Side-chain changes in a minibinder against ribosome-binding factor A

The starting design is a 92-residue helical minibinder that rests its first and third helices against ribosome-binding factor A from a Tissierellia bacterium. All structures and binding outcomes here come from computational prediction, and none has been tested in an assay.

Target sequence: MKQQRLKKIAEEIKRIVSQTLMTEMKDPRLPAIVTINSVDVTADLKSATIYVSALGSDDFDREEMIAVLNGAKGFFRQQIGKNLKVYNTPDPTFVYDDSIVRGMEMDELLRKISHDTEPQPESDLSDDQDR

Starting binder sequence: SMKEELKKIARMLINILREKQKNYEGKIGDAKKGIELLKKLMEKADELTEKELKMIINQQVELYIAIRQGASIEEIAEKVKELIELIKEILN

The two are predicted to dock like this:
């Protein structure tokens, strides 16, 4: 399987699962907002690893969240199969990944420190024009 | 609340898009429109349904992830365009 096609398939799975989470998952054990950070698909299309995190709740049980999502993997596989034009429907597995949420927390902290509009050097990003 | 989460991410994206626009010499073609609509979104967040809030937050996060993962200018611009179209559809 060409790497470019695998990337397109992973992006489509991300879209399908994200929409399914928004519209079909009403389990109270899930945080209010579950985000999909990335999807990795094996070249043989047998497996998809779906990296997820949560927003808007600090008190959720991440192991319980993951157990709920993986307990519903058959339903997610069905949604992927309905909407993805491939010969094999990958089996999804959900894994918690807090890297994006931690990045957002860091960005928000940096914004609060500089909330008086002083220019902020953000991760060596050039926000001044002399760099 | 989802309303406050939406506003927090909107403020974050506004700051990021302003910085990226400077660094990319305006190559994110819809960045100014995106900033304008994010500001309007923050003002009207109390008028949105739970479903609308979730849709917008998900698209905001998609843009944030693309930026933080070093996506190309073209990918970022596409995500900005997608966010703009969603906000327009919801706010009419």
């Amino acid at each position: 399987m060409k790497q470019q096609r695998l990337k397109k398939i992973a992006e489509e799975i991300k879209r399908i699962v994200s929409q399914t989470l928004m519209t079909e998952m009403k389990d109270p054990r899930l945080p209010a907002i579950v985000t999909i950070n990335s999807v990795d698909v094996t070249a043989d299309l047998k497996s998809a690893t779906i990296y997820v995190s949560a927003l808007g709740s600090d008190d959720f049980d991440r192991e319980e969240m993951i157990a709920v999502l993986n307990g519903a993997k058959g339903f997610f596989r069905q949604q992927i199969g309905k909407n993805l034009k491939v010969y094999n429907t990958p089996d999804p597995t959900f894994v918690y990944d807090d890297s994006i949420v931690r990045g957002m927390e860091m960005d928000e902290l940096l914004r609060k420190i500089s909330h008086d509009t002083e220019p902020q050097p953000e991760s060596d990003l050039s926000d001044d024009q002399d760099r | 609340s989802m309303k406050e989460e939406l506003k927090k991410i909107a403020r974050m994206l506004i700051n990021i898009l302003r910085e990226k626009q400077k660094n990319y010499e305006g190559k994110i073609g819809d960045a100014k429109k995106g900033i304008e609509l994010l500001k309007k979104l923050m003002e009207k967040a109390d008028e949105l349904t739970e479903k609308e809030l979730k849709m917008i937050i998900n698209q905001q996060v998609e843009l944030y992830i693309a930026i933080r993962q070093g996506a190309s200018i073209e990918e970022i611009a596409e995500k900005v365009k997608e966010l703009i179209e969603l906000i327009k559809e919801i706010l009419n």

From helix 1, binder M2 and E5 meet target strand residues I33 and L55, while K8, R11 and M12 lie along the target helix bearing M104, D107, E108 and R111. From helix 3, binder M55 and N58 touch target M22, and I57, V61 and I65 cover target I33, T35 and N37. Binder Y64 sits against target I100, M104 and D107, and binder E62 and R68 form salt bridges with target K14 and D107, respectively. Each design alters the best binder so far, the incumbent, and is compared with it.

The first design changes R to K at position 68, in helix 3, and is predicted to be harmless. Lysine keeps the salt bridge to target D107, suggesting that either positive side chain serves. With no gain, the incumbent stays.

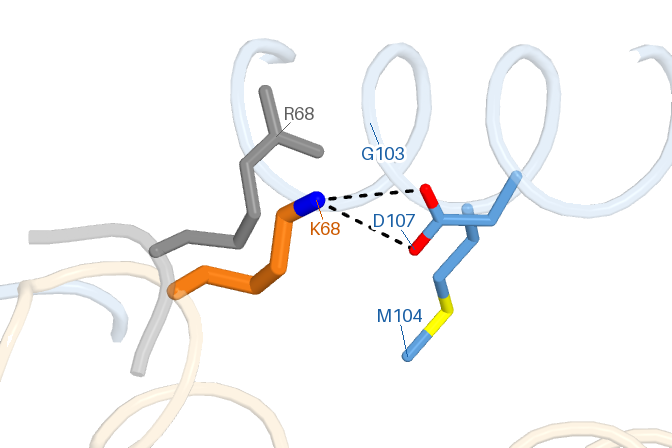
R to K at position 68 with target G103, M104 and D107; close-ups show the old side chain in gray, the new in orange and target residues in blue. The close-ups each come from a single predicted structure, whose polar contacts are dashed; the text follows the consensus of the predictions, so the two can differ.

Changing Y to F at position 64 is predicted to diminish binding. The ring still contacts target I100, M104 and D107, but the hydrogen bonds to D107 and the backbone of G103 and M104 disappear, as does binder V61's contact with M104. The missing hydroxyl probably explains the decline, and tyrosine is retained.

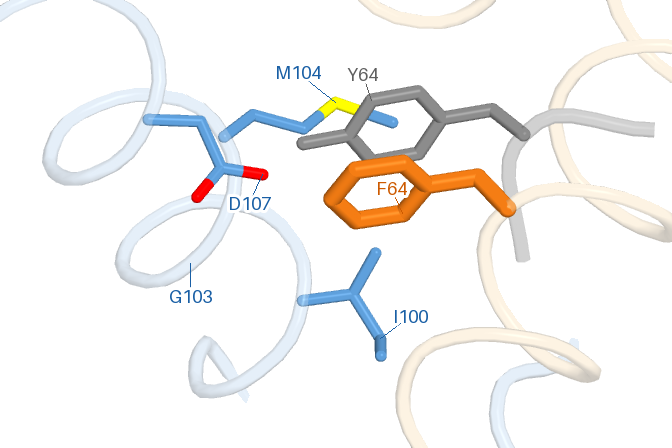
Y to F at position 64, with target I100, G103, M104 and D107.

The next design combines N to Q at position 15 with E to D at position 19, leaving predicted binding about level. In helix 1, N15 only grazes target R111, and Q15 has no lasting contact; neither acid at 19 engages the target. Neither change is kept.

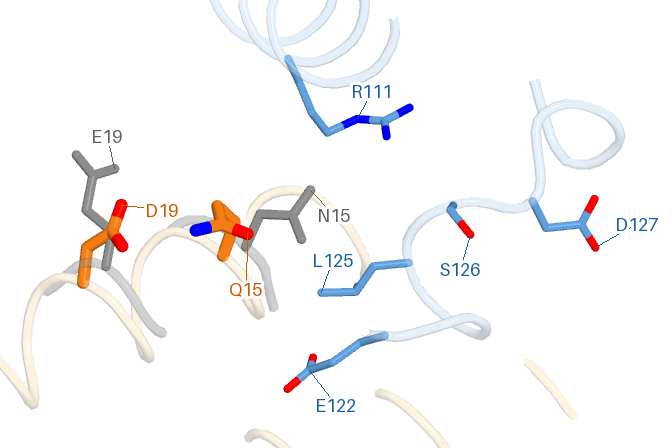
N to Q at position 15 and E to D at position 19, with target R111, E122 and L125 to D127.

Changing E to K at position 19 is also predicted to be harmless. Neither side chain holds on to the target, which likely explains why reversing the charge matters so little. The incumbent stands.

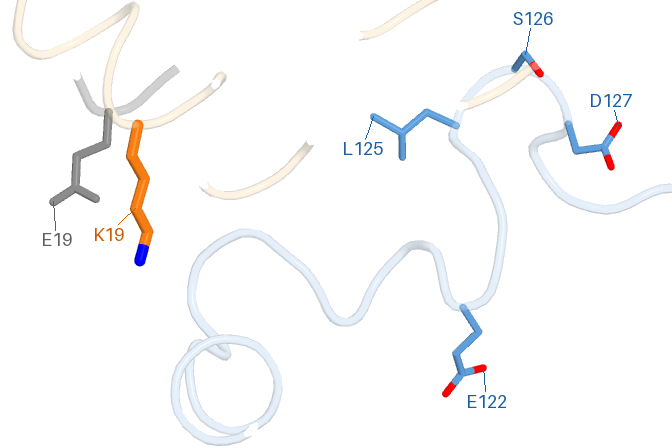
E to K at position 19, with target E122 and L125 to D127.

With M to F at position 2, the design is a poorer predicted binder and is dropped. Phenylalanine adds target A32 to the existing I33 contact, but binder K8 loses target E108 and binder N58 loses target M22. The rigid ring may fit this edge awkwardly, although the contacts do not establish a cause.

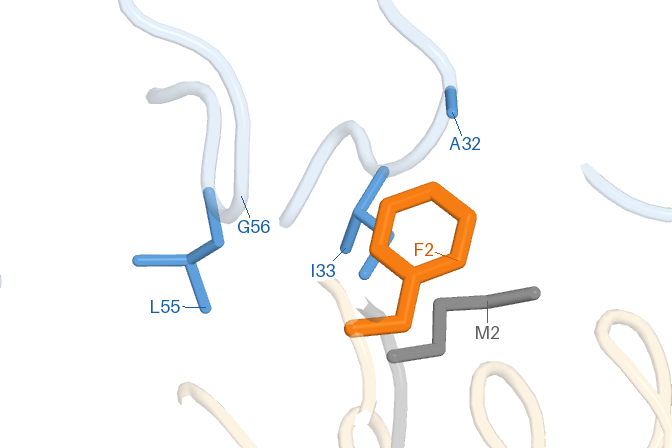
M to F at position 2, with target A32, I33, L55 and G56.

Changing E to Q at position 19 has little predicted effect and is not adopted. The neutral amide also finds no partner. Binder K8 and V61 lose target E108 and M104, respectively, at no evident cost.

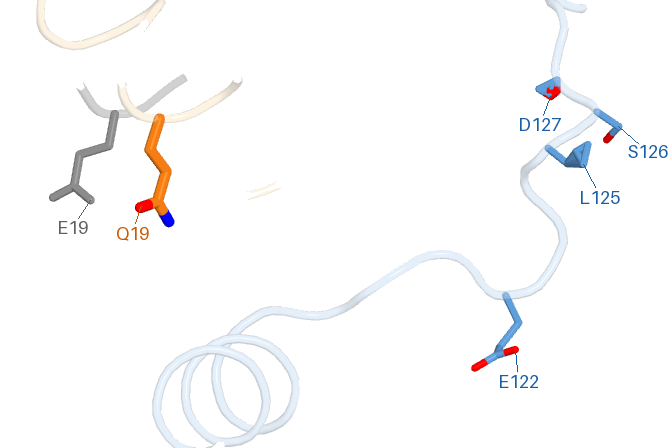
E to Q at position 19, with target E122 and L125 to D127.

Together, M to L at position 12 and N to F at position 15 are predicted to boost binding. Leucine keeps methionine's contacts with target M104 and D107. Where asparagine only brushed target R111, phenylalanine lies against L110, R111 and S114, a surface whose aliphatic portions can accommodate a ring. The binder shifts, giving up the contacts of K8 with target E108 and V61 with target M104. The ring is a plausible source of the gain, but neither change is isolated. Both enter the new incumbent.

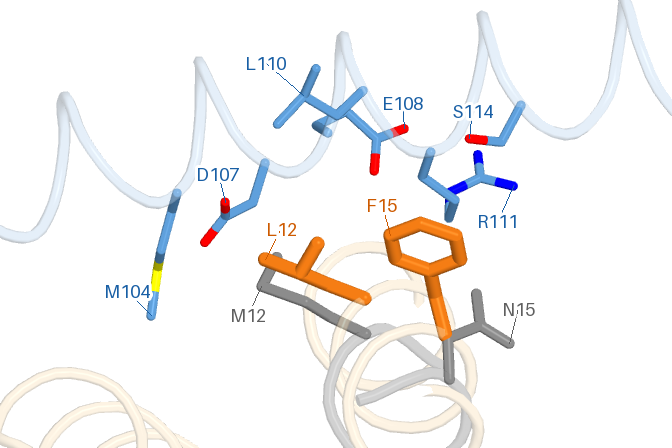
M to L at position 12 and N to F at position 15, with target M104, D107, E108, L110, R111 and S114.

Changing N to Q at position 58, in helix 3, is predicted to be helpful. Glutamine retains target M22, adds S18 and I36, and hydrogen-bonds to the I36 backbone, probably because its extra methylene lets the amide reach the strand. As the binder resettles, its E5 gains target I33 and its K54 gains target M22, though its E62 nears the like-charged target E11. This design becomes the incumbent.

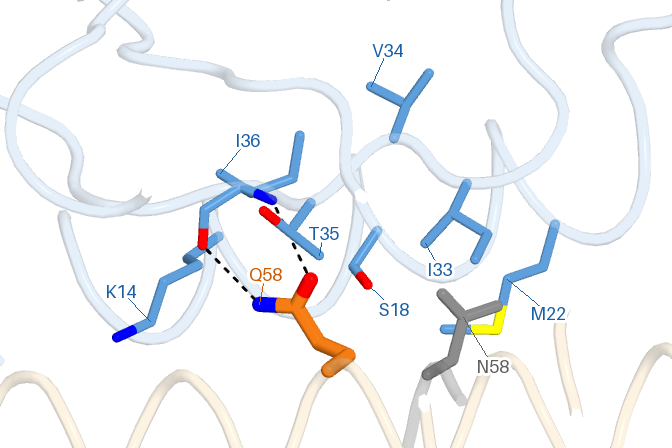
N to Q at position 58, with target K14, S18, M22 and I33 to I36.

Pairing E to K at position 5 with K to H at position 54 is predicted to diminish binding sharply. Binder residue 5 trades target I33 and L55 for the loop residue G56, while H54 keeps target M22 and adds I33. Losing the strand contacts may be responsible, but the effects cannot be separated. Both changes are discarded.

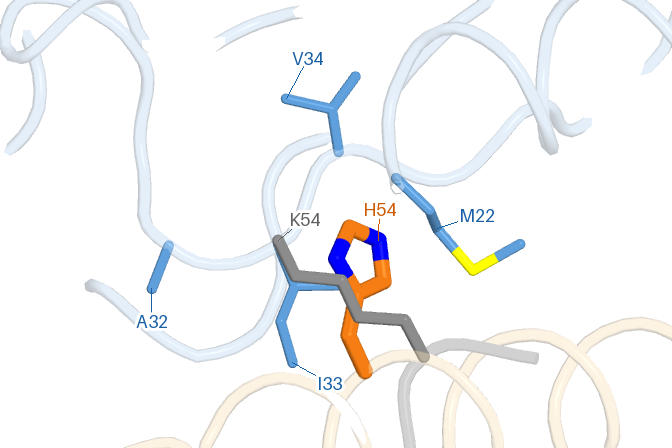
K to H at position 54, with target M22, A32, I33 and V34.

Repeated on the current incumbent, R to K at position 68 is again predicted to be harmless. The salt bridge with target D107 persists, and with nothing gained, arginine stays.

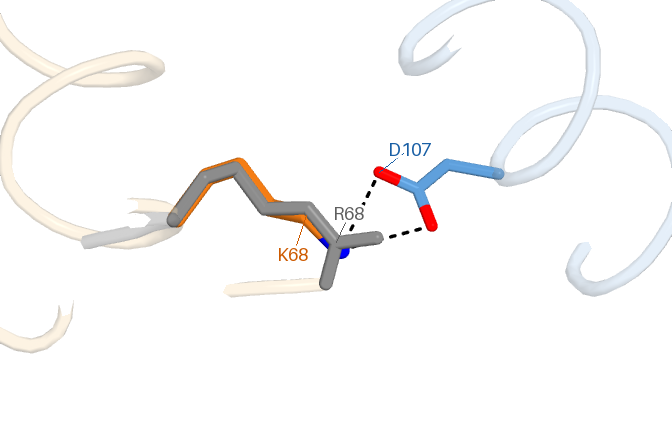
R to K at position 68, with target D107.

The combination of I to A at position 9 and V to I at position 61 is predicted to be harmful. Alanine loses I9's faint contacts with target L55 and M104, while the larger I61 reaches both in addition to T35. The binder moves: its Q69 hydrogen-bonds to the backbone of target N37, but its E5, K54 and Q58 lose target I33, M22 and S18, respectively. Redistributing bulk may unseat these contacts, though neither change can be blamed alone. The pair is rejected.

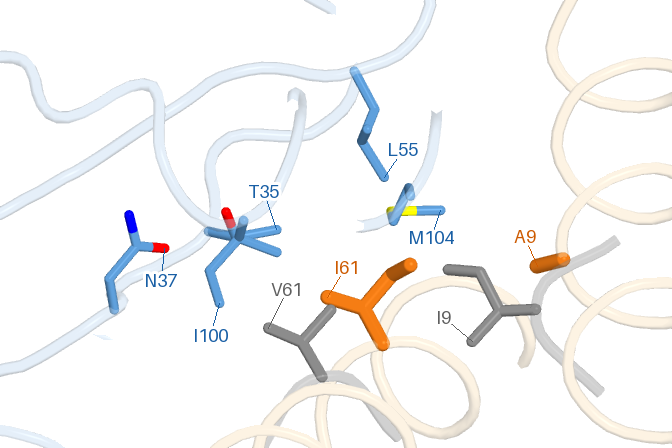
V to I at position 61 and I to A at position 9, with target T35, N37, L55, I100 and M104.

Changing M to S at position 55 leaves predicted binding essentially unchanged. The short serine nearly loses methionine's contact with target M22, so that contact appears dispensable. The incumbent is retained.

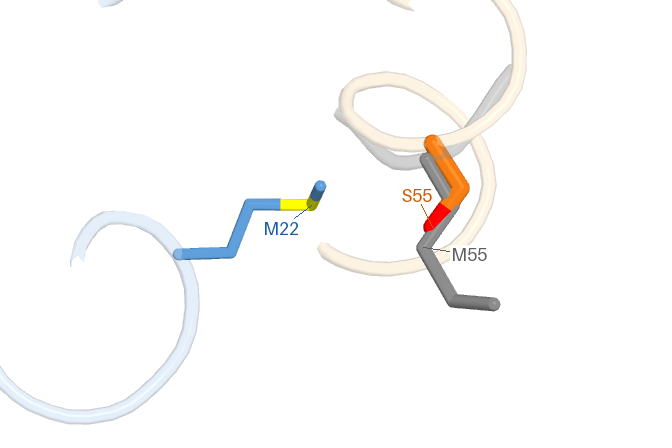
M to S at position 55, with target M22.

A design with V to Q at position 61 and Y to D at position 64 is a far poorer predicted binder. Valine met target T35, and tyrosine supplied both ring contacts and hydrogen bonds; with both replaced, the binder cannot be placed reliably, so new contacts are unknown. Removing nonpolar surface and putting an acid near target D107 could each contribute. Neither change survives.

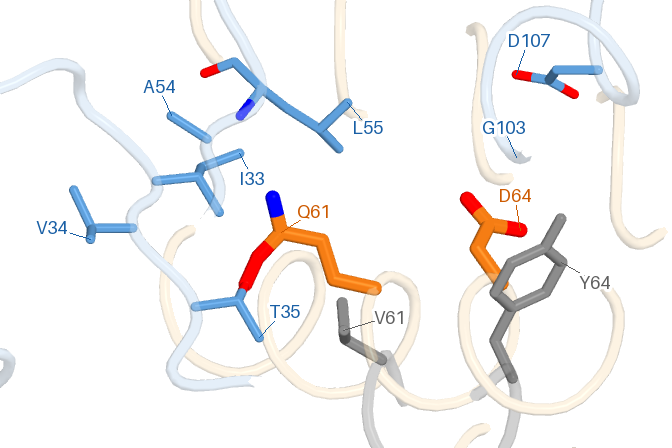
V to Q at position 61 and Y to D at position 64, with target I33 to T35, A54, L55, G103 and D107.

Changing K to L at position 54 is predicted to boost binding. Lysine touches target M22, whereas leucine spans M22 and I33, and an uncharged, greasy side chain probably suits this hydrophobic patch better. H54 reached the same residues, but its accompanying change prevents a fair comparison. Leucine joins the incumbent.

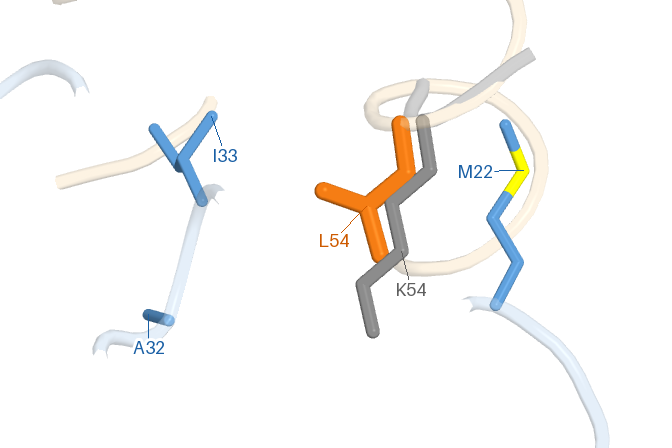
K to L at position 54, with target M22, A32 and I33.

With M to I at position 2, predicted binding holds steady. Methionine by now touches target A32 as well as I33, and isoleucine does the same, so this edge appears to accept either aliphatic side chain. Methionine remains.

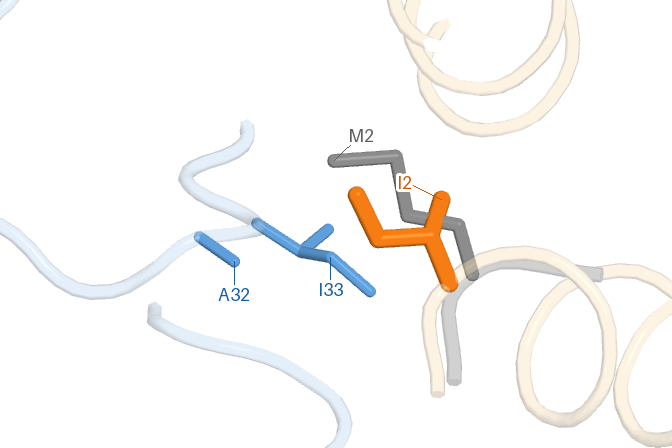
M to I at position 2, with target A32 and I33.

Changing L to Q at position 38 is predicted to be harmless and is not kept. This helix 2 position stays clear of the target with either residue. Binder L12 picks up target E108, without apparent benefit.

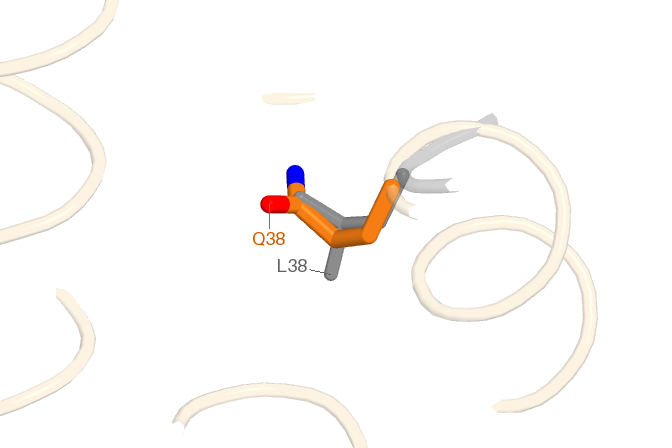
L to Q at position 38, with no target residue near enough to draw.

Changing L to N at position 12 yields a comparable predicted binder. Instead of resting on target M104 and D107, asparagine touches E108 and hydrogen-bonds to R111 and the M104 backbone. These polar interactions may offset the lost nonpolar contact. The incumbent stays.

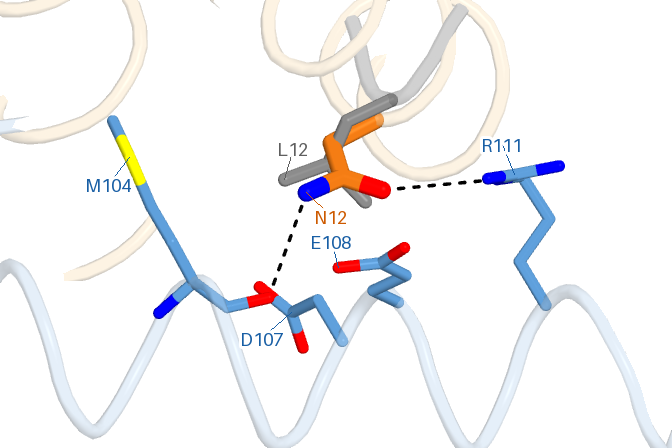
L to N at position 12, with target M104, D107, E108 and R111.

The best design carries M to L at position 12, N to F at position 15, K to L at position 54 and N to Q at position 58. It is a far better predicted binder than the start, with a confidently modelled interface that also includes salt bridges from binder K79 and E82, in helix 4, to target E11 and R15.

Final binder sequence: SMKEELKKIARLLIFILREKQKNYEGKIGDAKKGIELLKKLMEKADELTEKELLMIIQQQVELYIAIRQGASIEEIAEKVKELIELIKEILN

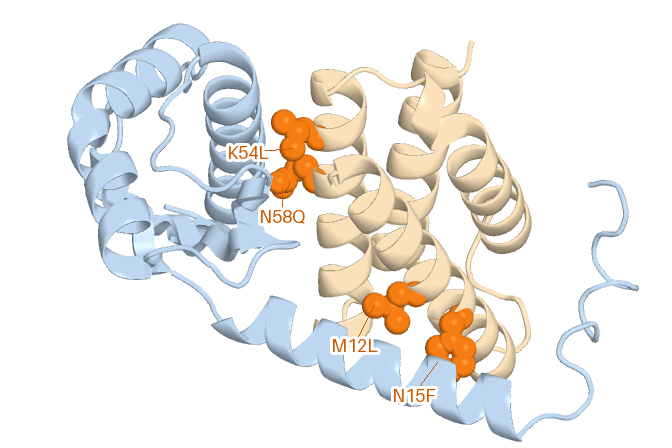
The final complex, with the target pale blue, the binder pale orange and side chains that differ from the start as orange spheres.

The predictions favor a binder that covers both the target's strands and its helix from I100 to S114. On the helix, they favor tyrosine at binder position 64, offering a ring and a hydroxyl, and phenylalanine at 15 against target L110 to S114, although the latter was tested only alongside L12. Toward the strands, they favor glutamine at binder position 58 to reach the target I36 backbone and leucine at 54 to span target M22 and I33. Either arginine or lysine at binder position 68 pairs with target D107, position 12 accepts leucine or asparagine, and positions 19, 38 and 55 tolerate the replacements tried. The predictions disfavor phenylalanine at binder position 2 or 64, and the pairs K5 with H54, A9 with I61, and especially Q61 with D64, which leaves no dependable modelled fit.